The target is the SseB protein N-terminal domain-containing protein from Leucobacter komagatae.

Target sequence: MIPPVLYLPMRMSDDGTSGADLRELPDGRRALLAYTALDRLALQCGEEQPWSLVGIEALAELKSEHKFDVVAFDPEIAPQLRVGGKLL

Starting antibody Fv, numbered sequentially along each chain: VH: QVQLQQSAAELARPGASVKMSCKASGYGAKIANIHWVKQRPGQGLEWIGYIELNTGFTEYNQNFKDKTTLTADKSSSTAYMQLNSLTSEDSAVYYCARVRPTLSLAYWGQGTLVTVSA VL: DIVLTQSPASLAVSLGQRATISCRASESVKGEYFNYLNWFQQTPGQPPKLLIYGGSKLESGVPARFSGSGSGTDFSLNIHPMEEDDTAMYFCQQSHEVPWTFGGGTKLEIK

Here is the predicted structure of the unmutated complex.
């Protein structure tokens, strides 16, 4: 059985480096956006959105780096947060 | 502008190996998913597999698993494909292509011609 | 493996008329939100060019005379009106299941 993987929308910096797209929730917590299927990422983030694969066990490693407080699985993205087929 | 630039044509002997490159440029190039496709002269298209530049993760068509090796250099946004144990059946044009979240191969390199002759 | 069967293998169409190419998949290529069926045009010496993705979505920069329809297992590419530049090979391709597979191709030419 193939272990589960997640699709993370990635934010590209001007210098060409990349990182996971983190969003601040209304309560001040930071959320990692994660999608359980790539077509869900395409629908919500855009058809030009860069992404990366991550194994589910790698989330524990990412969380241990203290980059985010929660994981948002398959979040809906408001249309105004997309431009040119990708997240703002 | 998203682009893929492939390395020059290769002429090789049976039993040898060749290694070709596909350099990605444009938005998101360093983390691109690069797919490889074979086309023998006057014939259809065969999907070989892909590599994710960000992680080195690969997935292969089982028919090509023993024939091909996909590698990447993230710092130069370059994917590589090595063909091993060449036979005349390996003579073909090899394309790289970049996929979008819709799993559509929207951007293609110009192709690398490999000719295997005795 | 998902087998894609294209028909016809060869097609000649008069300028200005409609060309229709079909693609039948041995298994459904429909995901939750998309049909993972794409159409490509290829002229000699050139890489394939994406025309239609998602079964029916027109790729940016592709003329509106190209259209795709169908869902699940049965898909069609339509070209109307047929123009001289449309002489090429056409391939359907599925990206729903590894290994990704292509149809056998349809040669389209002016009658």
């Amino acid at each position: 059985m193939i272990p589960p993987v997640l699709y993370l929308p990635m934010r590209m910096s001007d210098d060409g480096t990349s990182g996971a797209d983190l969003r601040e929730l209304p309560d001040g917590r930071r959320a990692l956006l994660a999608y359980t299927a790539l077509d869900r990422l395409a629908l919500q983030c855009g058809e030009e959105q860069p992404w990366s694969l991550v194994g589910i066990e790698a989330l524990a490693e990412l969380k241990s780096e203290h980059k985010f407080d929660v994981v948002a699985f398959d979040p809906e993205i408001a249309p105004q947060l997309r431009v040119g087929g990708k997240l703002l | 502008q998203v682009q893929l630039q492939q390395s020059a044509a290769e002429l090789a002997r049976p039993g040898a190996s060749v290694k070709m490159s596909c350099k990605a440029s444009g938005y998101g190039a360093k983390i691109a998913n690069i797919h490889w496709v074979k086309q023998r002269p006057g014939q259809g298209l065969e999907w070989i597999g892909y590599i994710e530049l960000n992680t080195g993760f690969t997935e292969y068509n089982q028919n090509f698993k023993d024939k091909t090796t996909l590698t990447a250099d993230k710092s130069s946004s370059t994917a590589y494909m090595q063909l091993n144990s060449l036979t005349s059946e390996d003579s073909a044009v090899y394309y790289c292509a970049r996929v979008r979240p819709t799993l559509s191969l929207a951007y293609w390199g110009q192709g690398t011609l490999v000719t295997v002759s005795a | 493996d998902i087998v894609l069967t294209q028909s016809p293998a060869s097609l000649a169409v008069s300028l200005g008329q409609r060309a229709t190419i079909s693609c039948r998949a041995s298994e459904s290529v429909k995901g939750e939100y998309f049909n993972y069926l794409n159409w490509f045009q290829q002229t000699p010496g050139q890489p394939p060019k994406l025309l239609i993705y998602g079964g029916s979505k027109l790729e940016s920069g592709v003329p509106a005379r190209f259209s795709g329809s169908g869902s699940g297992t049965d898909f069609s590419l339509n070209i109307h009106p047929m123009e001289e530049d449309d002489t090429a090979m056409y391939f359907c391709q599925q990206s729903h299941e590894v290994p990704w597979t292509f149809g056998g191709g349809t040669k389209l030419e002016i009658k």

All structures and changes in binding described here come from computation, not measurement.

## Variant 1

Do heavy E52L and L103F enhance binding to the target?

Result: No, predicted binding falls sharply.

In the baseline, heavy E52 in CDR-H2 hydrogen-bonds to target S52 and the L53 backbone, while heavy L103 in CDR-H3 rests against target L38. Leucine cannot make those bonds and phenylalanine may crowd L38, but the variant has no reliable pose to confirm either explanation.

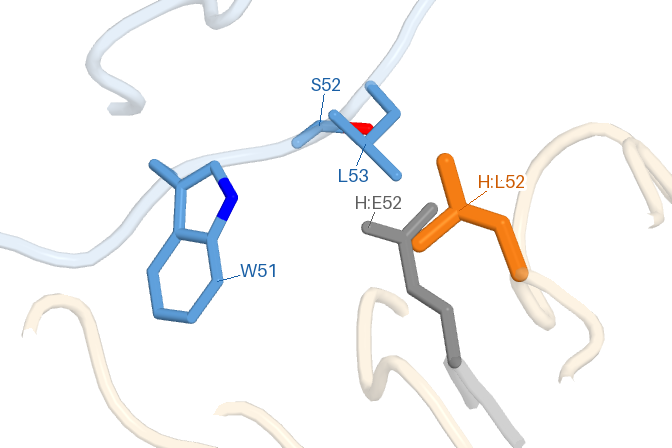
Heavy E52L near target W51, S52 and L53, with the old side chain gray, the new one orange and target residues blue. Each close-up shows one of several predicted models, with close polar atoms joined by dashes; the description keeps to bonds found in a majority of the models.

## Variant 2

What happens to binding with heavy V99I and light G31A?

Result: It is predicted to deteriorate greatly.

Heavy V99 in CDR-H3 lies against target W51, and light G31 in CDR-L1 grazes target D39. Both substitutions add bulk where room may be scarce, though the complex is too uncertain to tell.

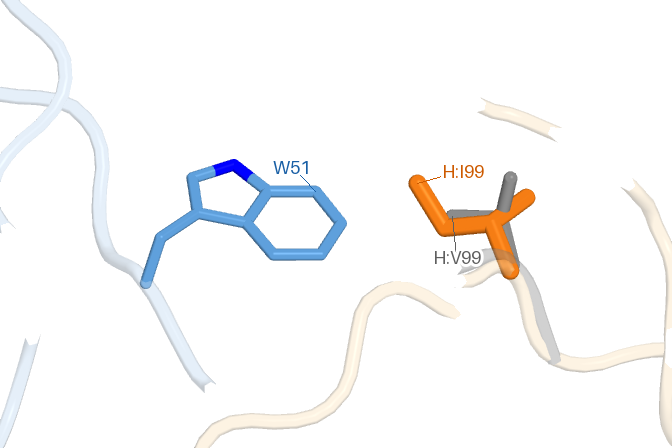
Heavy V99I overlaid on the baseline pose beside target W51.

## Variant 3

With heavy R100E and light Y33D, does the antibody bind more tightly than the baseline?

Result: No, far less tightly in the prediction.

Heavy R100 forms a salt bridge with target E48, and light Y33 covers target D39, R40 and L43. No dependable pose emerges, plausibly because each substitution puts an acid beside a target acid.

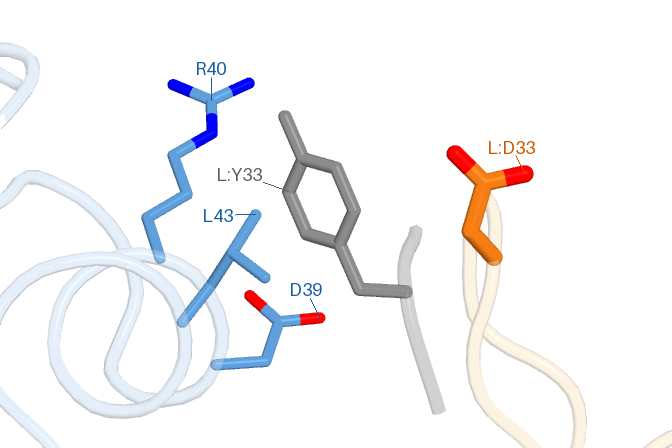
Light Y33D overlaid on the baseline pose beside target D39, R40 and L43.

## Variant 4

Could heavy Y27F with T102E be a favourable change?

Result: No, it is computed to be strongly unfavourable.

Heavy Y27 in CDR-H1 contacts target M12, P50 and K86, and heavy T102 touches target E47. The variant cannot be placed with confidence. The new glutamate may repel E47, although the missing tyrosine hydroxyl could also matter.

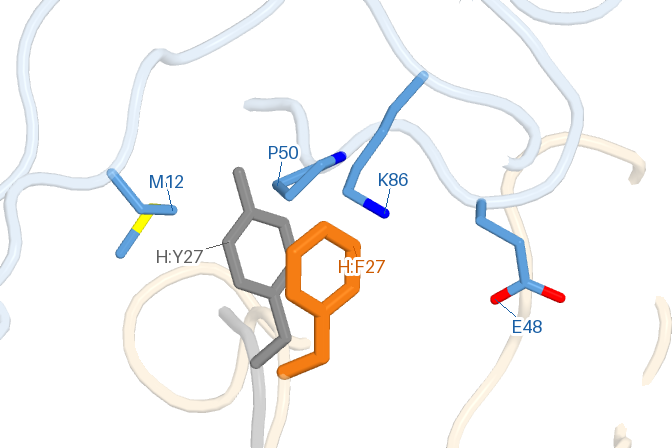
Heavy Y27F overlaid on the baseline pose beside target M12, E48, P50 and K86.

## Variant 5

How do light F34Y and Y36H look for binding?

Result: Promising: predicted binding improves, and this becomes the baseline.

In CDR-L1, light Y34 keeps the phenylalanine's packing against target D39 and A42, adding a hydrogen bond to target E47 and a backbone one to D39. Light H36 preserves the tyrosine's bond to D39, and light E32 no longer sits close to that like charge. Better pairing with the target's acids probably helps, though the substitutions are not tested separately.

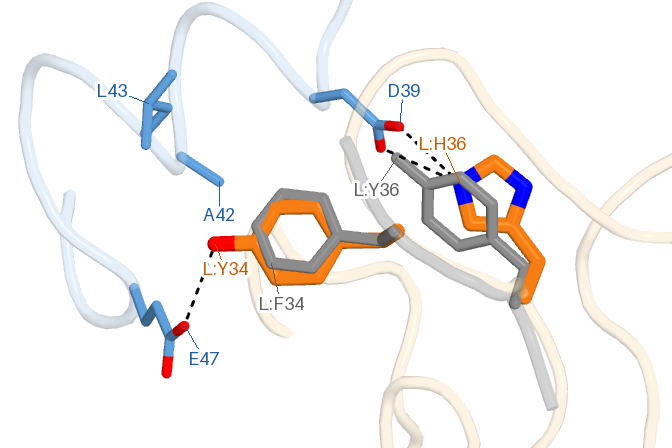
Light F34Y and Y36H with target D39, A42, L43 and E47.

## Variant 6

Do heavy I31K and light Y53R strengthen binding?

Result: No, they greatly reduce modelled binding.

Heavy I31 nestles against target M10, M12 and P50, while the framework residue light Y53 packs against and hydrogen-bonds to target E47. The variant finds no convincing pose. Lysine probably suits the nonpolar patch poorly, and arginine may not replace the ring despite complementing E47 in charge.

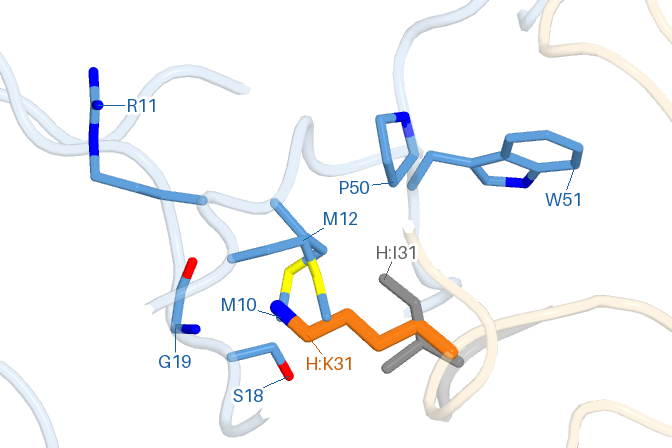
Heavy I31K overlaid on the baseline pose near target M10, M12, P50 and W51.

## Variant 7

What happens when the antibody carries heavy E52Y and N54D?

Result: Predicted binding improves, and both substitutions are carried forward.

Heavy Y52 trades the glutamate's bonds to target S52 and L53 for one to target W51, and packs against W51 and L53. Heavy D54 retains the asparagine's bond to S52, and heavy I31 now reaches W51 too. A ring that also hydrogen-bonds seems suited to this largely nonpolar strand, though the gain belongs to the pair.

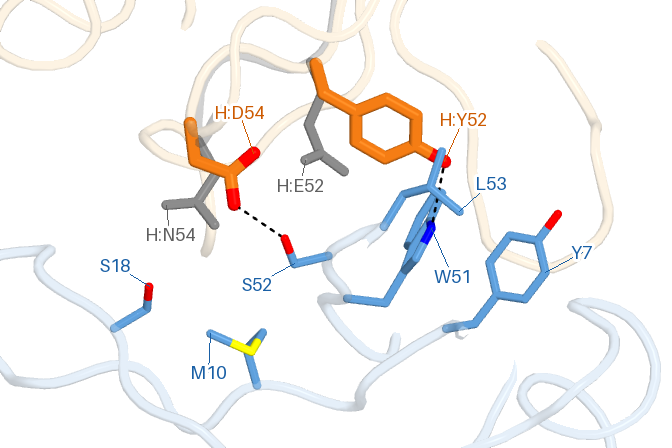
Heavy E52Y and N54D near target W51, S52 and L53.

## Variant 8

Does the light G31R, K57N variant bind more tightly than the baseline?

Result: No, it is expected to bind much less tightly.

Where glycine only skims target D39, light R31 makes a salt bridge, but it also approaches the like-charged target R40. Light E32 and Y33 lose their backbone bonds to D39, and Y33 its packing there, although light H36 gains some. In CDR-L2, light N57 gives up the lysine's faint contact with target E47. The new salt bridge apparently cannot offset these losses.

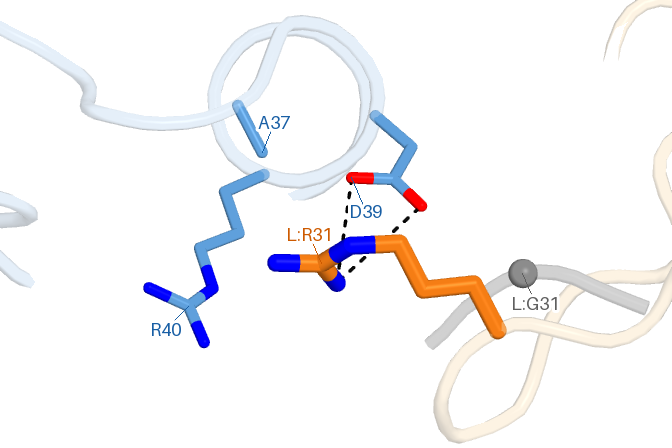
Light G31R with target A37, D39 and R40.

## Variant 9

Would you call heavy Y27H with P101V favourable?

Result: No, the prediction is unfavourable.

Heavy H27 keeps target M12 but loses P50 and K86. Heavy P101 sits among target L38, L41, A42, E47, Q49 and W51, and valine lets go of L41 and Q49. Heavy I31 also leaves W51. The thinner packing seems to outweigh a new salt bridge between light K57 and target E47.

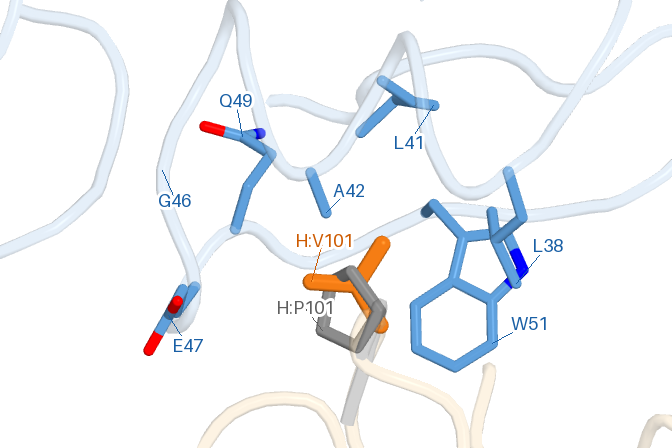
Heavy P101V among target L38, L41, A42, E47, Q49 and W51.

## Variant 10

How do heavy F57R and P101A look?

Result: Unremarkable: predicted binding is about level, so the baseline stays.

Heavy R57 leans on target L53 as phenylalanine does. Heavy A101 holds target L38, A42 and W51 but loses L41, E47 and Q49, and heavy N33 slips off W51. The contacts do not explain why these losses cost so little.

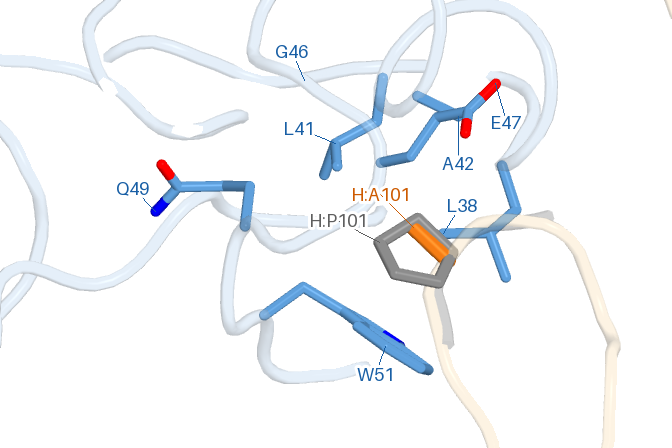
Heavy P101A among target L38, L41, A42, E47, Q49 and W51.

## Variant 11

Do heavy T55I and R100G enhance binding?

Result: No, computed binding drops steeply.

Heavy T55 only brushes target S52 and L53, whereas heavy R100 pairs with target E48. Glycine removes that salt bridge and may loosen CDR-H3, but without a trustworthy pose the isoleucine cannot be ruled out.

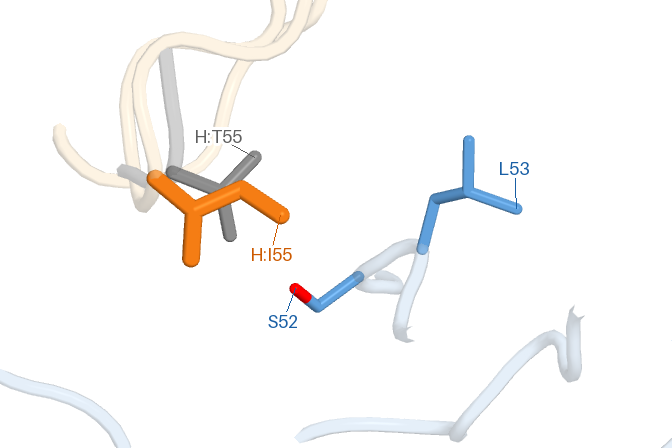
Heavy T55I overlaid on the baseline pose beside target S52 and L53.

## Variant 12

What becomes of binding with heavy R100Y and Y107R?

Result: It is predicted to deteriorate.

Heavy Y100 packs against target E48 in place of the salt bridge. Heavy R107 loses the tyrosine's hydrogen bond to E48 and finds no lasting partner. Heavy P101 gains packing with E48, and light Y34 with target E47, yet these acids seem to need well-placed polar partners more.

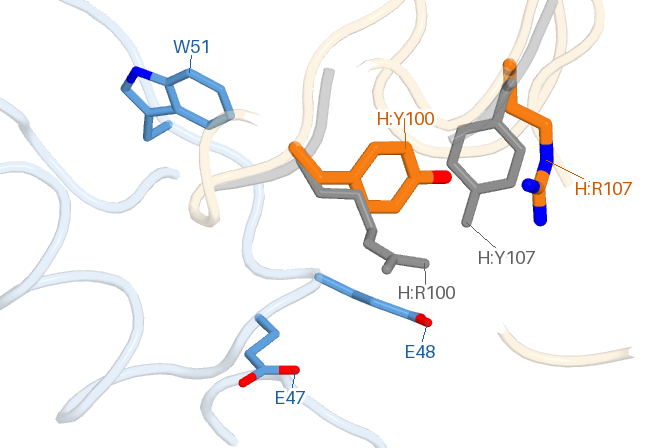
Heavy R100Y and Y107R with target E47, E48 and W51.

## Variant 13

Do heavy V99A and light G31D give tighter binding than the baseline?

Result: No, modelled binding is far weaker.

The pose is unresolved. Alanine offers target W51 less surface than heavy V99 does, and light D31 may repel target D39. Every variant replacing light G31 fares badly, suggesting a need for glycine, though each carries another substitution.

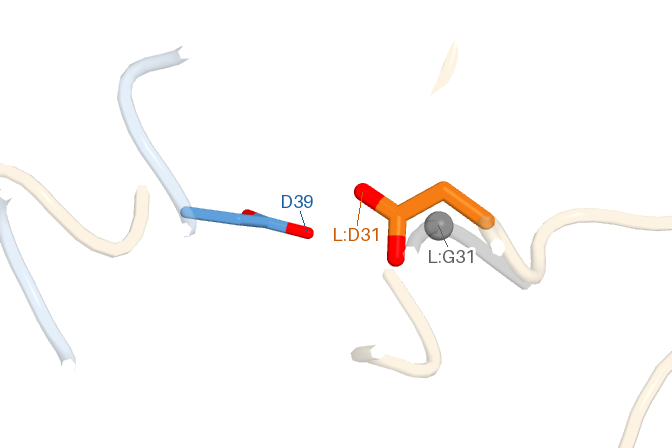
Light G31D overlaid on the baseline pose beside target D39.

## Variant 14

Might heavy G28A with N33R be favourable?

Result: Yes, the prediction is favourable, making this the new baseline.

In CDR-H1, heavy A28 packs against target M12 and P50, which glycine scarcely reaches. Heavy R33 lies against target W51, as asparagine does, while heavy K30 leaves target G16 and heavy I31 leaves W51. The methyl may fill a small gap, and arginine can pair well with an aromatic ring, but their shares are unknown.

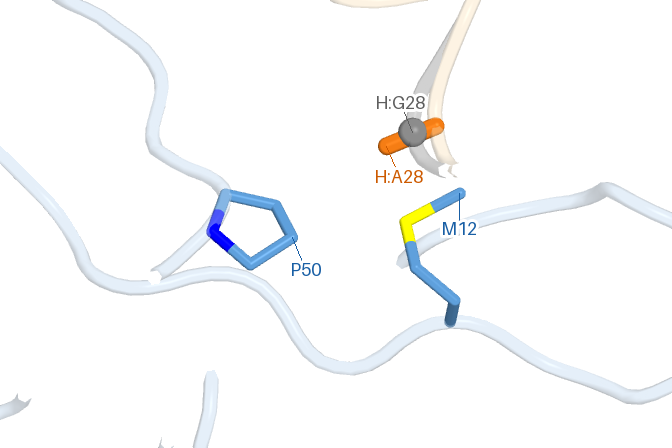
Heavy G28A with target M12 and P50.

## Variant 15

How do heavy R33N and light H36Y look for binding?

Result: Poor: predicted binding deteriorates greatly.

Heavy R33 contacts target W51 and light H36 bonds to target D39. Restoring the starting residues leaves no credible pose, even though both make those same contacts in the starting design. Their value may depend on the other substitutions now present.

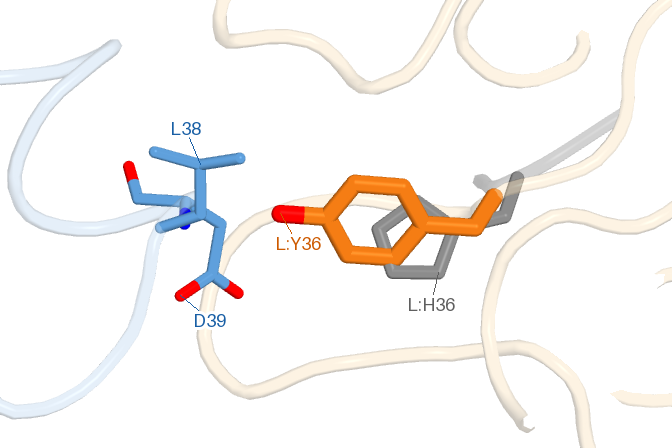
Light H36Y with target L38 and D39.

## What the target wants

The best design is variant 14, predicted to bind far better than the start. It carries heavy G28A, N33R, E52Y and N54D, with light F34Y and Y36H.

Final sequence: VH: QVQLQQSAAELARPGASVKMSCKASGYAAKIARIHWVKQRPGQGLEWIGYIYLDTGFTEYNQNFKDKTTLTADKSSSTAYMQLNSLTSEDSAVYYCARVRPTLSLAYWGQGTLVTVSA VL: DIVLTQSPASLAVSLGQRATISCRASESVKGEYYNHLNWFQQTPGQPPKLLIYGGSKLESGVPARFSGSGSGTDFSLNIHPMEEDDTAMYFCQQSHEVPWTFGGGTKLEIK

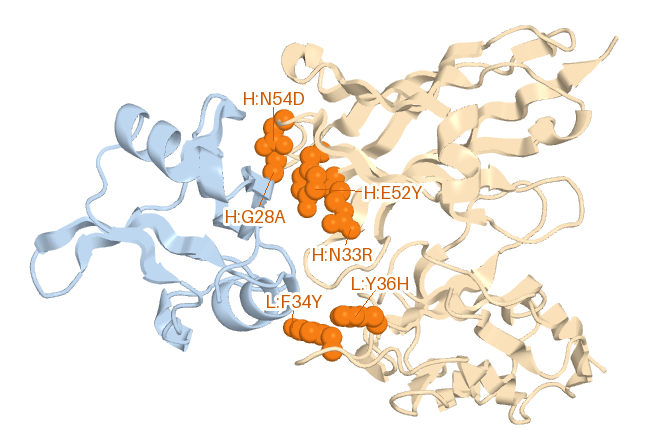
The final complex, with the target pale blue, the antibody pale orange and side chains that differ from the start as orange spheres.

The predictions favour close packing on the target's nonpolar surface. Heavy Y27, A28 and I31 cover the patch around target M12 and P50, and heavy R33, Y52, V99 and P101 surround target W51, with heavy D54 bonding to neighbouring S52. Heavy P101 and L103 meet target L38. Heavy 57 and 101 show some tolerance, accepting arginine and alanine together.

They also favour positive charges and hydrogen-bond donors at the target's acids: heavy R100 for E48, light Y34, Y53 and K57 for E47, and light H36 for D39. Light E32 complements target R40.

Since substitutions come in pairs, the cautions are inferences. The predictions argue against new acids facing target D39, E47 or E48, a charge at heavy 31, resizing heavy V99, and replacing heavy Y27, heavy R100 or light G31.